Student: The target is a manganese/iron superoxide dismutase C-terminal domain-containing protein from Wallemia.

Target sequence: MLRAGLSRLSGVRQYHSVPASKFNVDKGLAGFMSPKTLQIVSQQWQEGLLNRLNDLVRDTELENLSVVQTVINSATNRQNVLAFNYASEALNNSFFLSNLTQTSEPQDPRGYLVSQLEKSFGSLEGFKSQFGAAASALTGSGYVWLVSDSSRTLGIVTTYGAGTVLVRSRQQRGLWSNFSLDKAGMSSNSTLEKSGKPLSSPSHTTHASPAAHAPSQSREYSTLNQETRALAETGDVLTPLLCLSVSERCYMNDFGVWGREEYIKEFWKVVDWAKVEEAYSKLIAKRVHV

Starting minibinder: MRDINPFQFFVTLFSAIKYGNFPEDVRKKLEEIYEALDEILIEKEPPDLVWSDEEYKIAGEFKKLAEENPDDPDLQELYRILFEEN

Predicted starting complex, target first:
């Protein structure tokens, strides 16, 4: 109980598996994915990622973490790069699928989300146009994201491959962005701007004595290590609300090798806007003293 | 609270328990908070990155623990890390 769930067995959760689909896979997603494509994307691809992740994390400190926790915890350690890549791809794919619906009735967003989309993008149609343009412009495989920043302003960002919006240093951002954090442009190639002085580790650790001989004593200074502090600073700058995968596995079978643009057009028919609105509403809800 | 998701809160708490120096009574309470959050997050679908009311309630229990132990430097630093901007 103390550290048992952290460091060793948990006969309960030693591996990741694809959860039961929320979809009837045999129906596909009307106009967006055939049944065959949905089976590949939601089951075959996901299973492959999770099986490979399981092999990498077995007998490590990552073994008992969720996929999301693995993405966050592995992001700071170069020795975990493959585990990060598989976990991040699995998470991104799960997030993409989670905001899709099999209902045949299109439902546009309403309420406060719409007003914020209009504020950021001019109109709902302006948002869809800019999102689609970002998806069309993304070279190679990746994701287009609707995100909220800490000010609850909405933006569009893109990521390549295993890039994630959840970990600031691992976003692998594309060139296209309609968001104030990237207003300078070129930020994907510019690593020097914030390097003058990292928001540096507090220097109190340089005065800490390593010897902890007496148990429960009052200490003037914290001895929490740099790793713990780094995890809190590794976290998301951006909260994802919706994404679209533009990986060839999602569109080539149904739309052909040049079918990305038609695939993007069909996306809007299957977005579960009620789920997106609910997530945004929870995100902006005021929480007192927590 | 700092703008982090519940999984980042959990992973930071996990790291602090592993590496921090806490009195036995504080450590036991931290581990109870950790386990309560773990039980919720293990069932949470990965796409749901937004705090639920139950998750906020558990984070509030950590905040209360920090307030009850103002002389514990590791606990106060962990509170600053999780709840205050740099």
């Amino acid at each position: 109980m103390l550290r048992a769930g952290l460091s060793r067995l948990s006969g309960v959760r030693q591996y990741h598996s694809v959860p039961a689909s929320k979809f009837n896979v045999d129906k596909g997603l009307a106009g967006f994915m055939s049944p065959k494509t949905l089976q590949i994307v939601s089951q075959q691809w996901q299973e492959g990622l999770l099986n490979r992740l399981n092999d990498l994390v077995r007998d490590t400190e990552l073994e008992n973490l969720s996929v999301v926790q693995t993405v966050i915890n592995s992001a700071t350690n170069r020795q975990n790069v493959l585990a990060f890549n598989y976990a991040s791809e699995a998470l991104n794919n799960s997030f993409f699928l989670s905001n899709l619906t099999q209902t045949s009735e299109p439902q546009d967003p309403r309420g406060y989300l719409v007003s914020q989309l209009e504020k950021s993008f001019g109109s709902l149609e302006g948002f869809k146009s800019q999102f689609g343009a970002a998806a069309s412009a993304l070279t190679g495989s990746g994701y287009v994201w609707l995100v909220s920043d800490s000010s609850r302003t909405l933006g569009i960002v893109t990521t390549y491959g295993a890039g994630t919006v959840l970990v600031r240093s691992r976003q692998q951002r594309g060139l296209w962005s309609n968001f104030s954090l990237d207003k300078a442009g070129m930020s994907s190639n510019s690593t020097l701007e914030k390097s003058g002085k990292p928001l540096s580790s507090p220097s109190h650790t340089t005065h800490a004595s390593p010897a902890a001989h007496a148990p429960s004593q009052s200490r003037e200074y914290s001895t929490l290590n740099q790793e713990t502090r780094a995890l809190a600073e590794t976290g998301d700058v951006l909260t994802p609300l919706l994404c679209l995968s533009v990986s060839e596995r999602c569109y080539m079978n149904d739309f052909g090798v040049w079918g990305r643009e038609e695939y993007i057009k069909e996306f809007w028919k299957v977005v579960d806007w009620a789920k997106v609105e609910e997530a945004y509403s929870k995100l902006i809800a005021k929480r007192v003293h927590v | 609270m700092r703008d982090i998701n519940p999984f980042q809160f959990f992973v930071t708490l996990f790291s602090a328990i592993k590496y921090g120096n806490f009195p036995e009574d504080v450590r036991k309470k931290l581990e109870e908070i950790y386990e309560a959050l773990d039980e919720i997050l293990i069932e949470k679908e990965p796409p749901d990155l937004v705090w639920s009311d139950e998750e906020y309630k558990i984070a509030g229990e950590f905040k209360k623990l920090a307030e009850e132990n103002p002389d514990d430097p590791d606990l106060q630093e962990l509170y600053r890390i999780l709840f205050e901007e740099n």

Tutor: All structures and binding changes here are computed predictions, not measurements.

Student: Binder N21 hydrogen-bonds to target R219 and T223, while binder L49 rests against target V68, L166 and P240. What happens to binding with the loop swaps N21H/L49F?

Tutor: Predicted binding decreases, so the start remains the running best. H21 keeps only the bond to target T223, and F49 trades target V68 for F95. Either swap could be responsible.

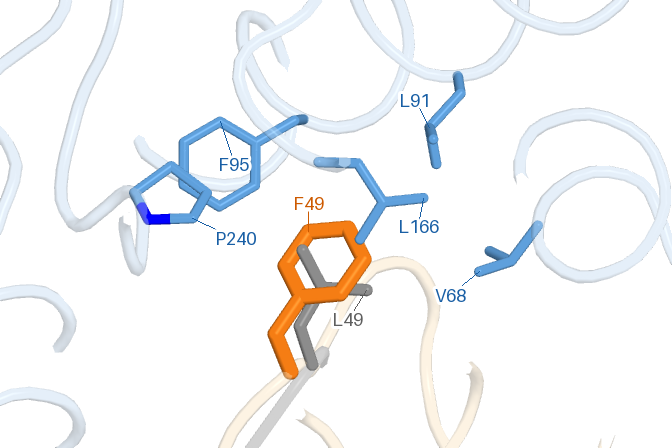
L49F near target V68, F95, L166 and P240, with the old side chain gray, the new orange and target residues blue. The close-ups each come from a single predicted structure, whose polar contacts are dashed; the text goes by what most predictions agree on, which may be fewer bonds.

Student: Binder V11, in helix 1, touches target Q69, I72, N73 and L231; binder loop residue P47 touches target F95 and S98. Does V11S/P47F impair binding?

Tutor: No, predicted binding improves, and both swaps carry forward. The pose shifts, S11 hydrogen-bonds to target N73, and F47 nestles among target L91, F95, W145, L166 and P240. Filling that hydrophobic pocket with an aromatic ring plausibly helps, though neither swap is isolated.

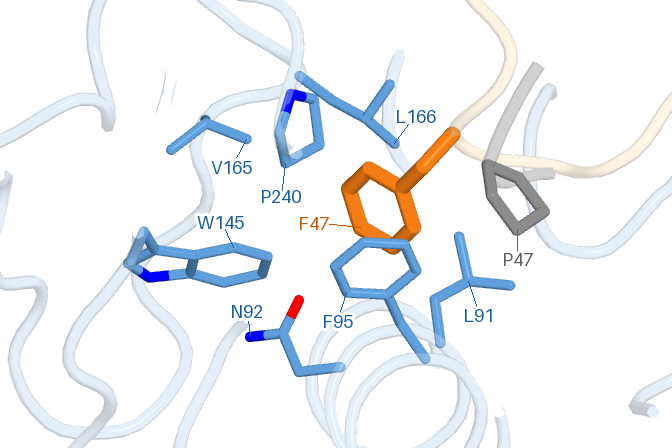
P47F amid target L91, F95, W145, L166 and P240, with the old binder laid onto the new pose.

Student: Binder loop residue W51 grazes target K286, and binder E67, in helix 3, has no lasting contact. Is binding better or worse after W51Y/E67A?

Tutor: Neither, it is predicted to be similar, and the running best stands. Y51 hydrogen-bonds to target K286 through its own backbone, and A67 stays unengaged, so these side chains probably matter little.

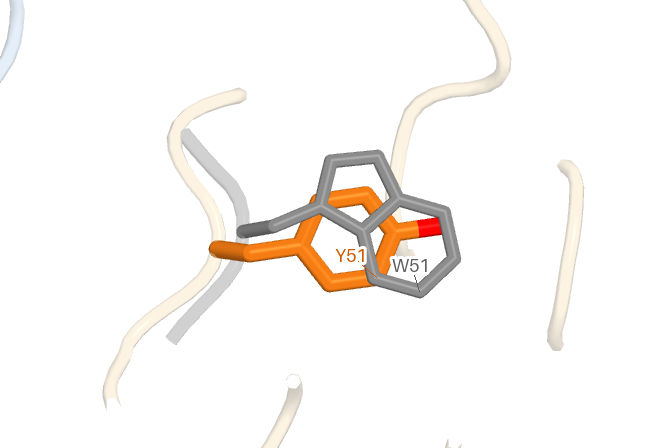
W51Y, with no target residue close enough to draw.

Student: Binder L49 now touches target L166, while binder loop residue E84 lacks a steady partner. How would affinity compare with L49R/E84Q?

Tutor: Predicted affinity is roughly unchanged, so neither is kept. R49 touches target L166 and T239 and hydrogen-bonds to the target backbone at L166 and L238; Q84 stays free. The cost of pulling arginine from water may offset those bonds.

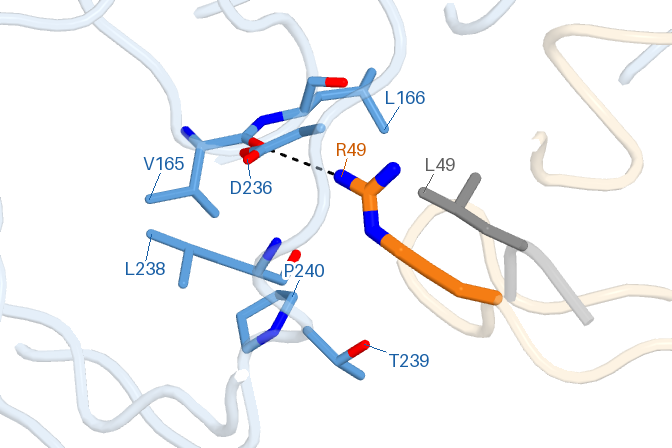
L49R beside target L166, L238 and T239.

Student: In binder helix 1, F10 lies against target Q69, and Y19 against target N225. What does F10L/Y19R do to binding?

Tutor: Modelled binding increases, making this variant the running best. L10 still touches target Q69, while R19 forms salt bridges with target E61 and E227. A positive charge likely suits that acidic patch, although L10 may contribute.

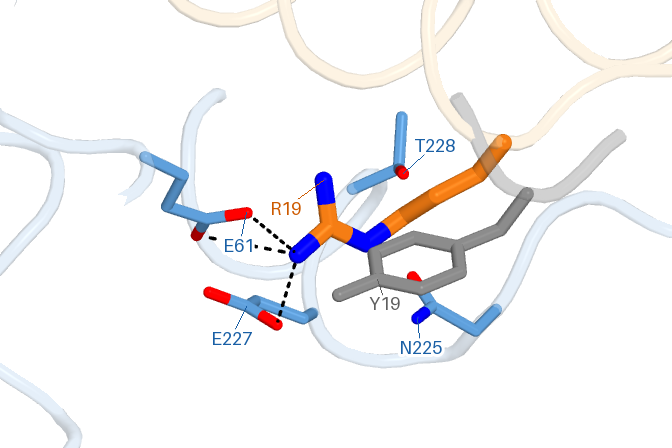
Y19R beside target E61, N225 and E227.

Student: In the binder's loops, E45 touches target M1 and pairs with target K275, while E85 has no stable contact. Does E45M/E85Y impair binding?

Tutor: No, predicted binding is left intact; neither swap is adopted. M45 only brushes target K275, and Y85 finds no partner, suggesting this salt bridge is dispensable.

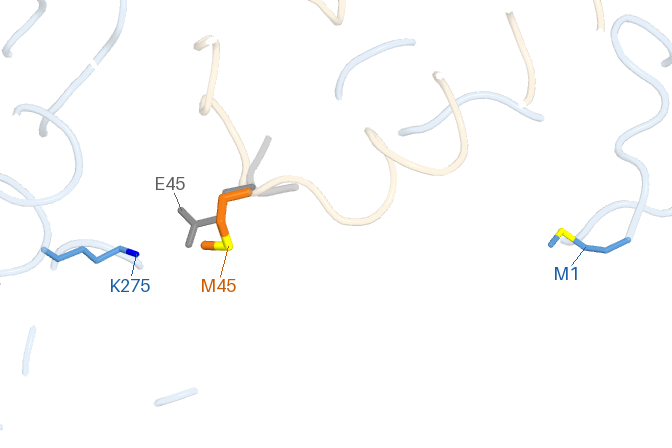
E45M near target M1 and K275.

Student: In binder helix 2, D38 touches target S7 and hydrogen-bonds to its backbone, while L41 has no regular contact. Better or worse after D38L/L41I?

Tutor: Worse, by the prediction, so both are dropped. L38 lies against target R8, and I41 remains unengaged. Losing the hydrogen bond may hurt, or the beta-branched isoleucine may suit the helix less well.

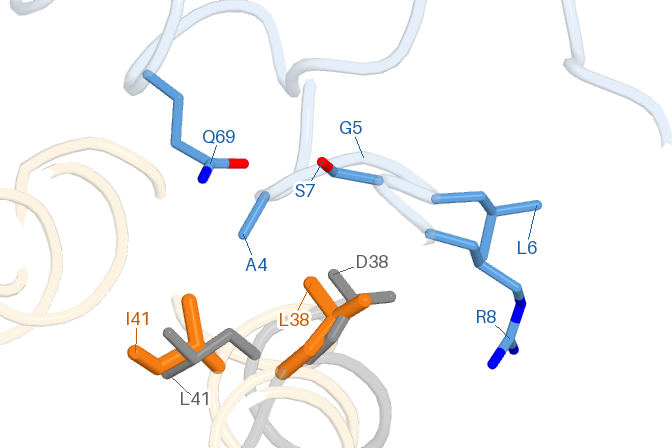
D38L/L41I near target L6, S7 and R8.

Student: Binder F14, in helix 1, touches target L9 and L65; the binder's terminal N86 hydrogen-bonds to target R229. How would an F14N/N86Q variant compare?

Tutor: Its computed affinity is comparable, and the running best stays. N14 just skims target L65, and Q86 loses the bond, so the old contacts seem to add little.

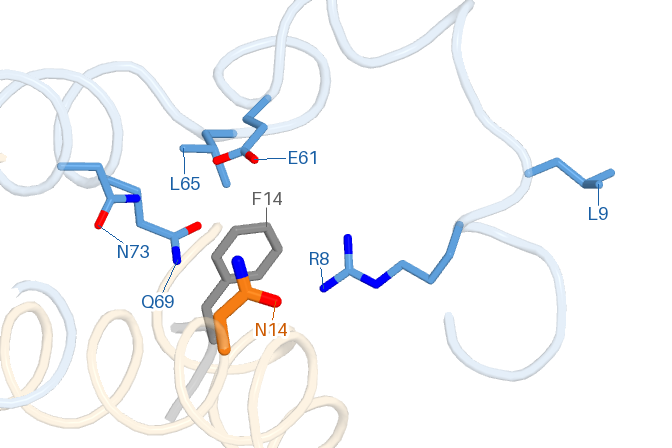
F14N near target L9, E61 and L65.

Student: Binder F14 therefore still meets target L9 and L65, and binder loop residue D3 touches target V237. What happens with D3E/F14W?

Tutor: Predicted binding increases, and both carry forward. E3 stays against target V237, while W14 spans target E61, L65 and N73. Tryptophan's broad ring, with its polar NH, may suit this partly polar surface, but E3 could share the credit.

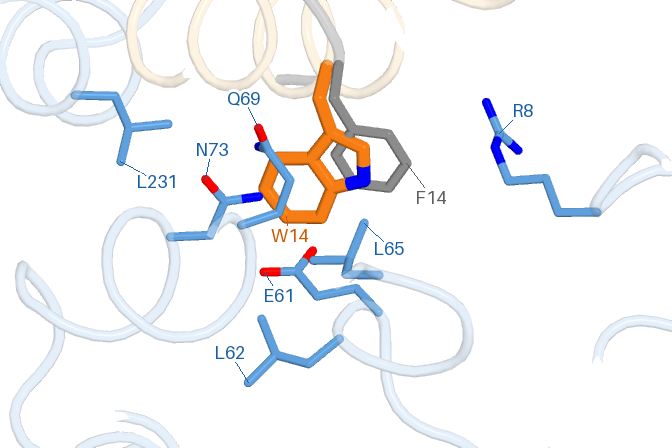
F14W beside target E61, L65 and N73.

Student: Binder F47 occupies the pocket around target F95 and W145, and binder Y56, in helix 3, touches target V290. Does F47V/Y56W impair binding?

Tutor: Yes, predicted binding is severely impaired, and the variant is discarded. V47 keeps target F95 and P240 but loses L91, W145 and L166; W56 scarcely reaches target R287. An underfilled pocket is a likely cause, though the swap at 56 may also cost something.

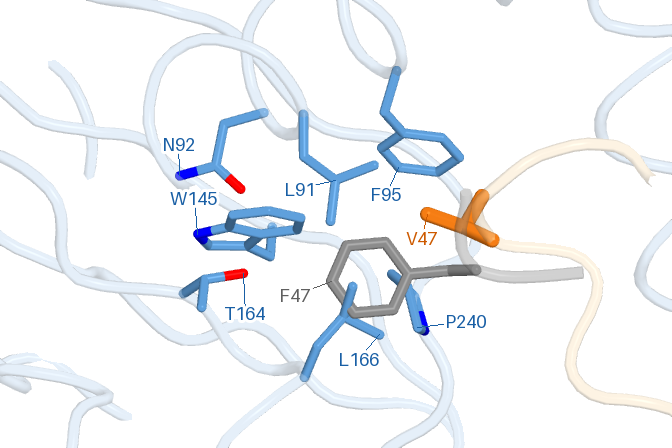
F47V amid target L91, F95, W145, L166 and P240.

Student: Binder D53, in helix 3, forms a salt bridge with target R287, and binder N86 grazes target H213, R229 and E233. Better or worse after D53Y/N86T?

Tutor: Neither; expected binding is similar, and the running best holds. Y53 has no lasting contact, and T86 brushes target E233. This salt bridge also appears expendable.

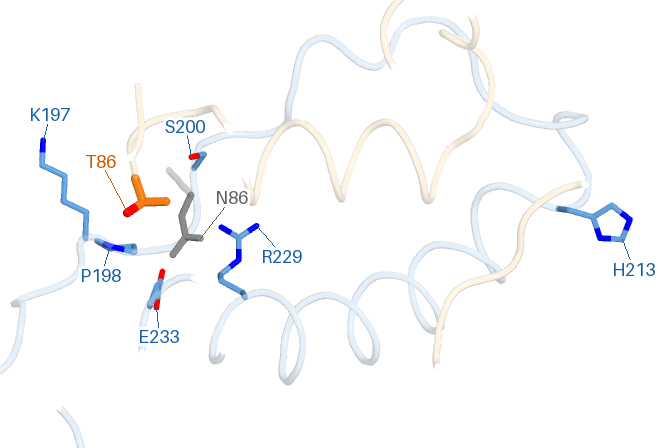
N86T near target H213, R229 and E233.

Student: Binder loop residue I4 touches target A232, and binder S11 now hydrogen-bonds to target Q69 and N73. How would affinity compare with I4W/S11N?

Tutor: Predicted affinity is lower, so neither stays. W4 still meets target A232; N11 bonds to target Q69 and touches I72, but loses N73. Asparagine may fit this spot less neatly than serine, though W4's bulk could also matter.

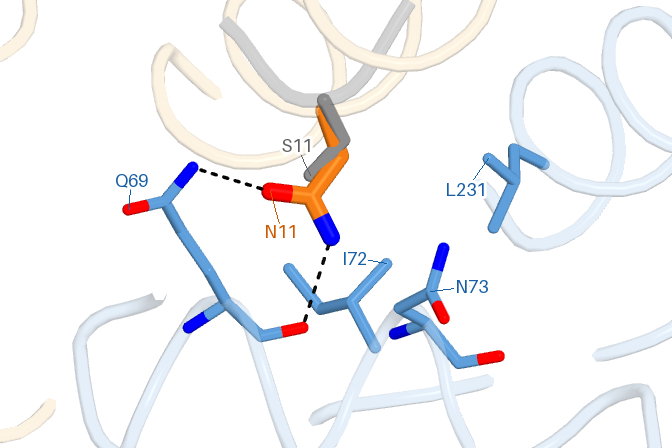
S11N beside target Q69, I72 and N73.

Student: Binder W14 covers target E61, L65 and N73, while binder I42, in helix 2, hardly reaches target R13. What happens with W14N/I42W?

Tutor: Modelled binding decreases, and both are set aside. N14 only grazes target L65, while W42 meets target S7, Q14, N64, L65 and S66. Since asparagine and phenylalanine fare similarly at 14, the drop plausibly reflects losing tryptophan's advantage, although W42 could itself be unfavorable.

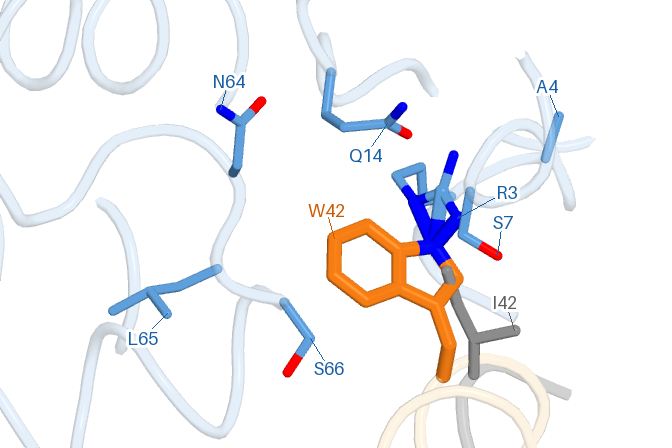
I42W near target S7, Q14, N64, L65 and S66.

Student: Binder S15, in helix 1, hydrogen-bonds to target T228; binder loop residue V50 rests on target K282 and L283. Does S15A/V50E impair binding?

Tutor: No, predicted binding holds steady, leaving the running best unchanged. A15 touches target E227 and T228; E50 pairs with target R152 and touches L283 and K286. Binder D48 and D53 lose their salt bridges, so gains and losses may cancel.

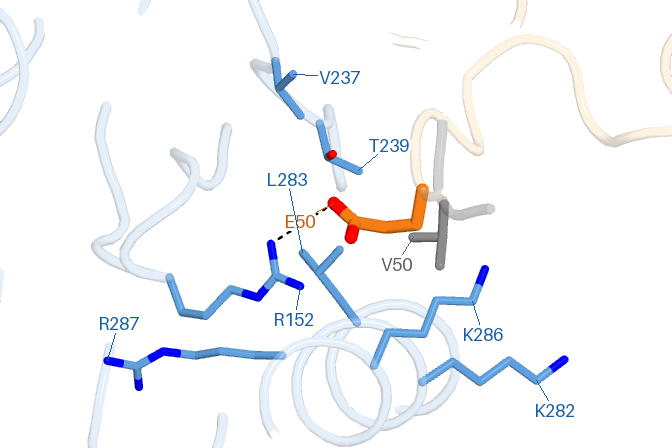
V50E near target R152, K282, L283 and K286.

Student: Binder V50 still touches target K282 and L283. Binder D74, in helix 4, hydrogen-bonds to target S222 and T223 and touches L224. Better or worse after V50I/D74S?

Tutor: Neither, the prediction is similar, so these swaps are not retained. I50 meets target L283 and K286, while S74 merely skims target T223 and L224. The contacts don't clearly explain why losing D74's bonds costs so little.

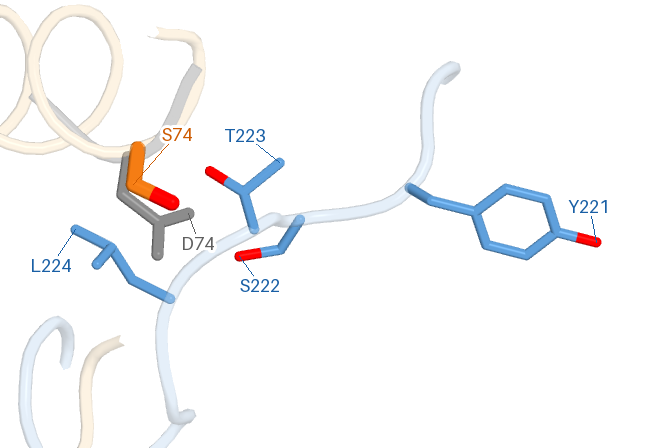
D74S beside target S222, T223 and L224.

Student: Which design is best overall?

Tutor: The one carrying D3E/F10L/V11S/F14W/Y19R/P47F. It is predicted to bind far better than the start, with a confidently modelled interface.

Final sequence: MREINPFQFLSTLWSAIKRGNFPEDVRKKLEEIYEALDEILIEKEPFDLVWSDEEYKIAGEFKKLAEENPDDPDLQELYRILFEEN

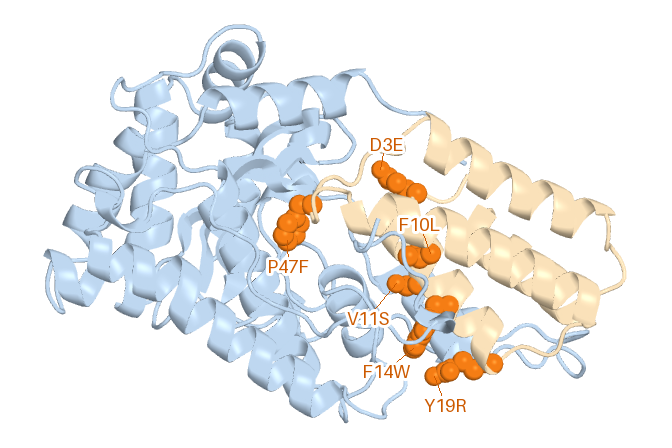
The final complex, with the target pale blue, the binder pale orange and side chains that differ from the start as orange spheres.

Student: What does this target want from a binder?

Tutor: The swaps come in pairs, so individual roles are inferred. The predictions favor an aromatic ring at binder position 47, filling the pocket of target L91, F95, W145, L166 and P240. Along binder helix 1, they favor a small hydrogen-bonding serine at 11 for target Q69 and N73, tryptophan at 14 across target E61, L65 and N73, and arginine at 19 for target E61 and E227.

Binder positions 45, 50, 53 and 74 appear tolerant, and extra contacts alone guarantee nothing. The predictions argue against shrinking W14, replacing S11 with asparagine, making D38 hydrophobic and, most strongly, shrinking F47.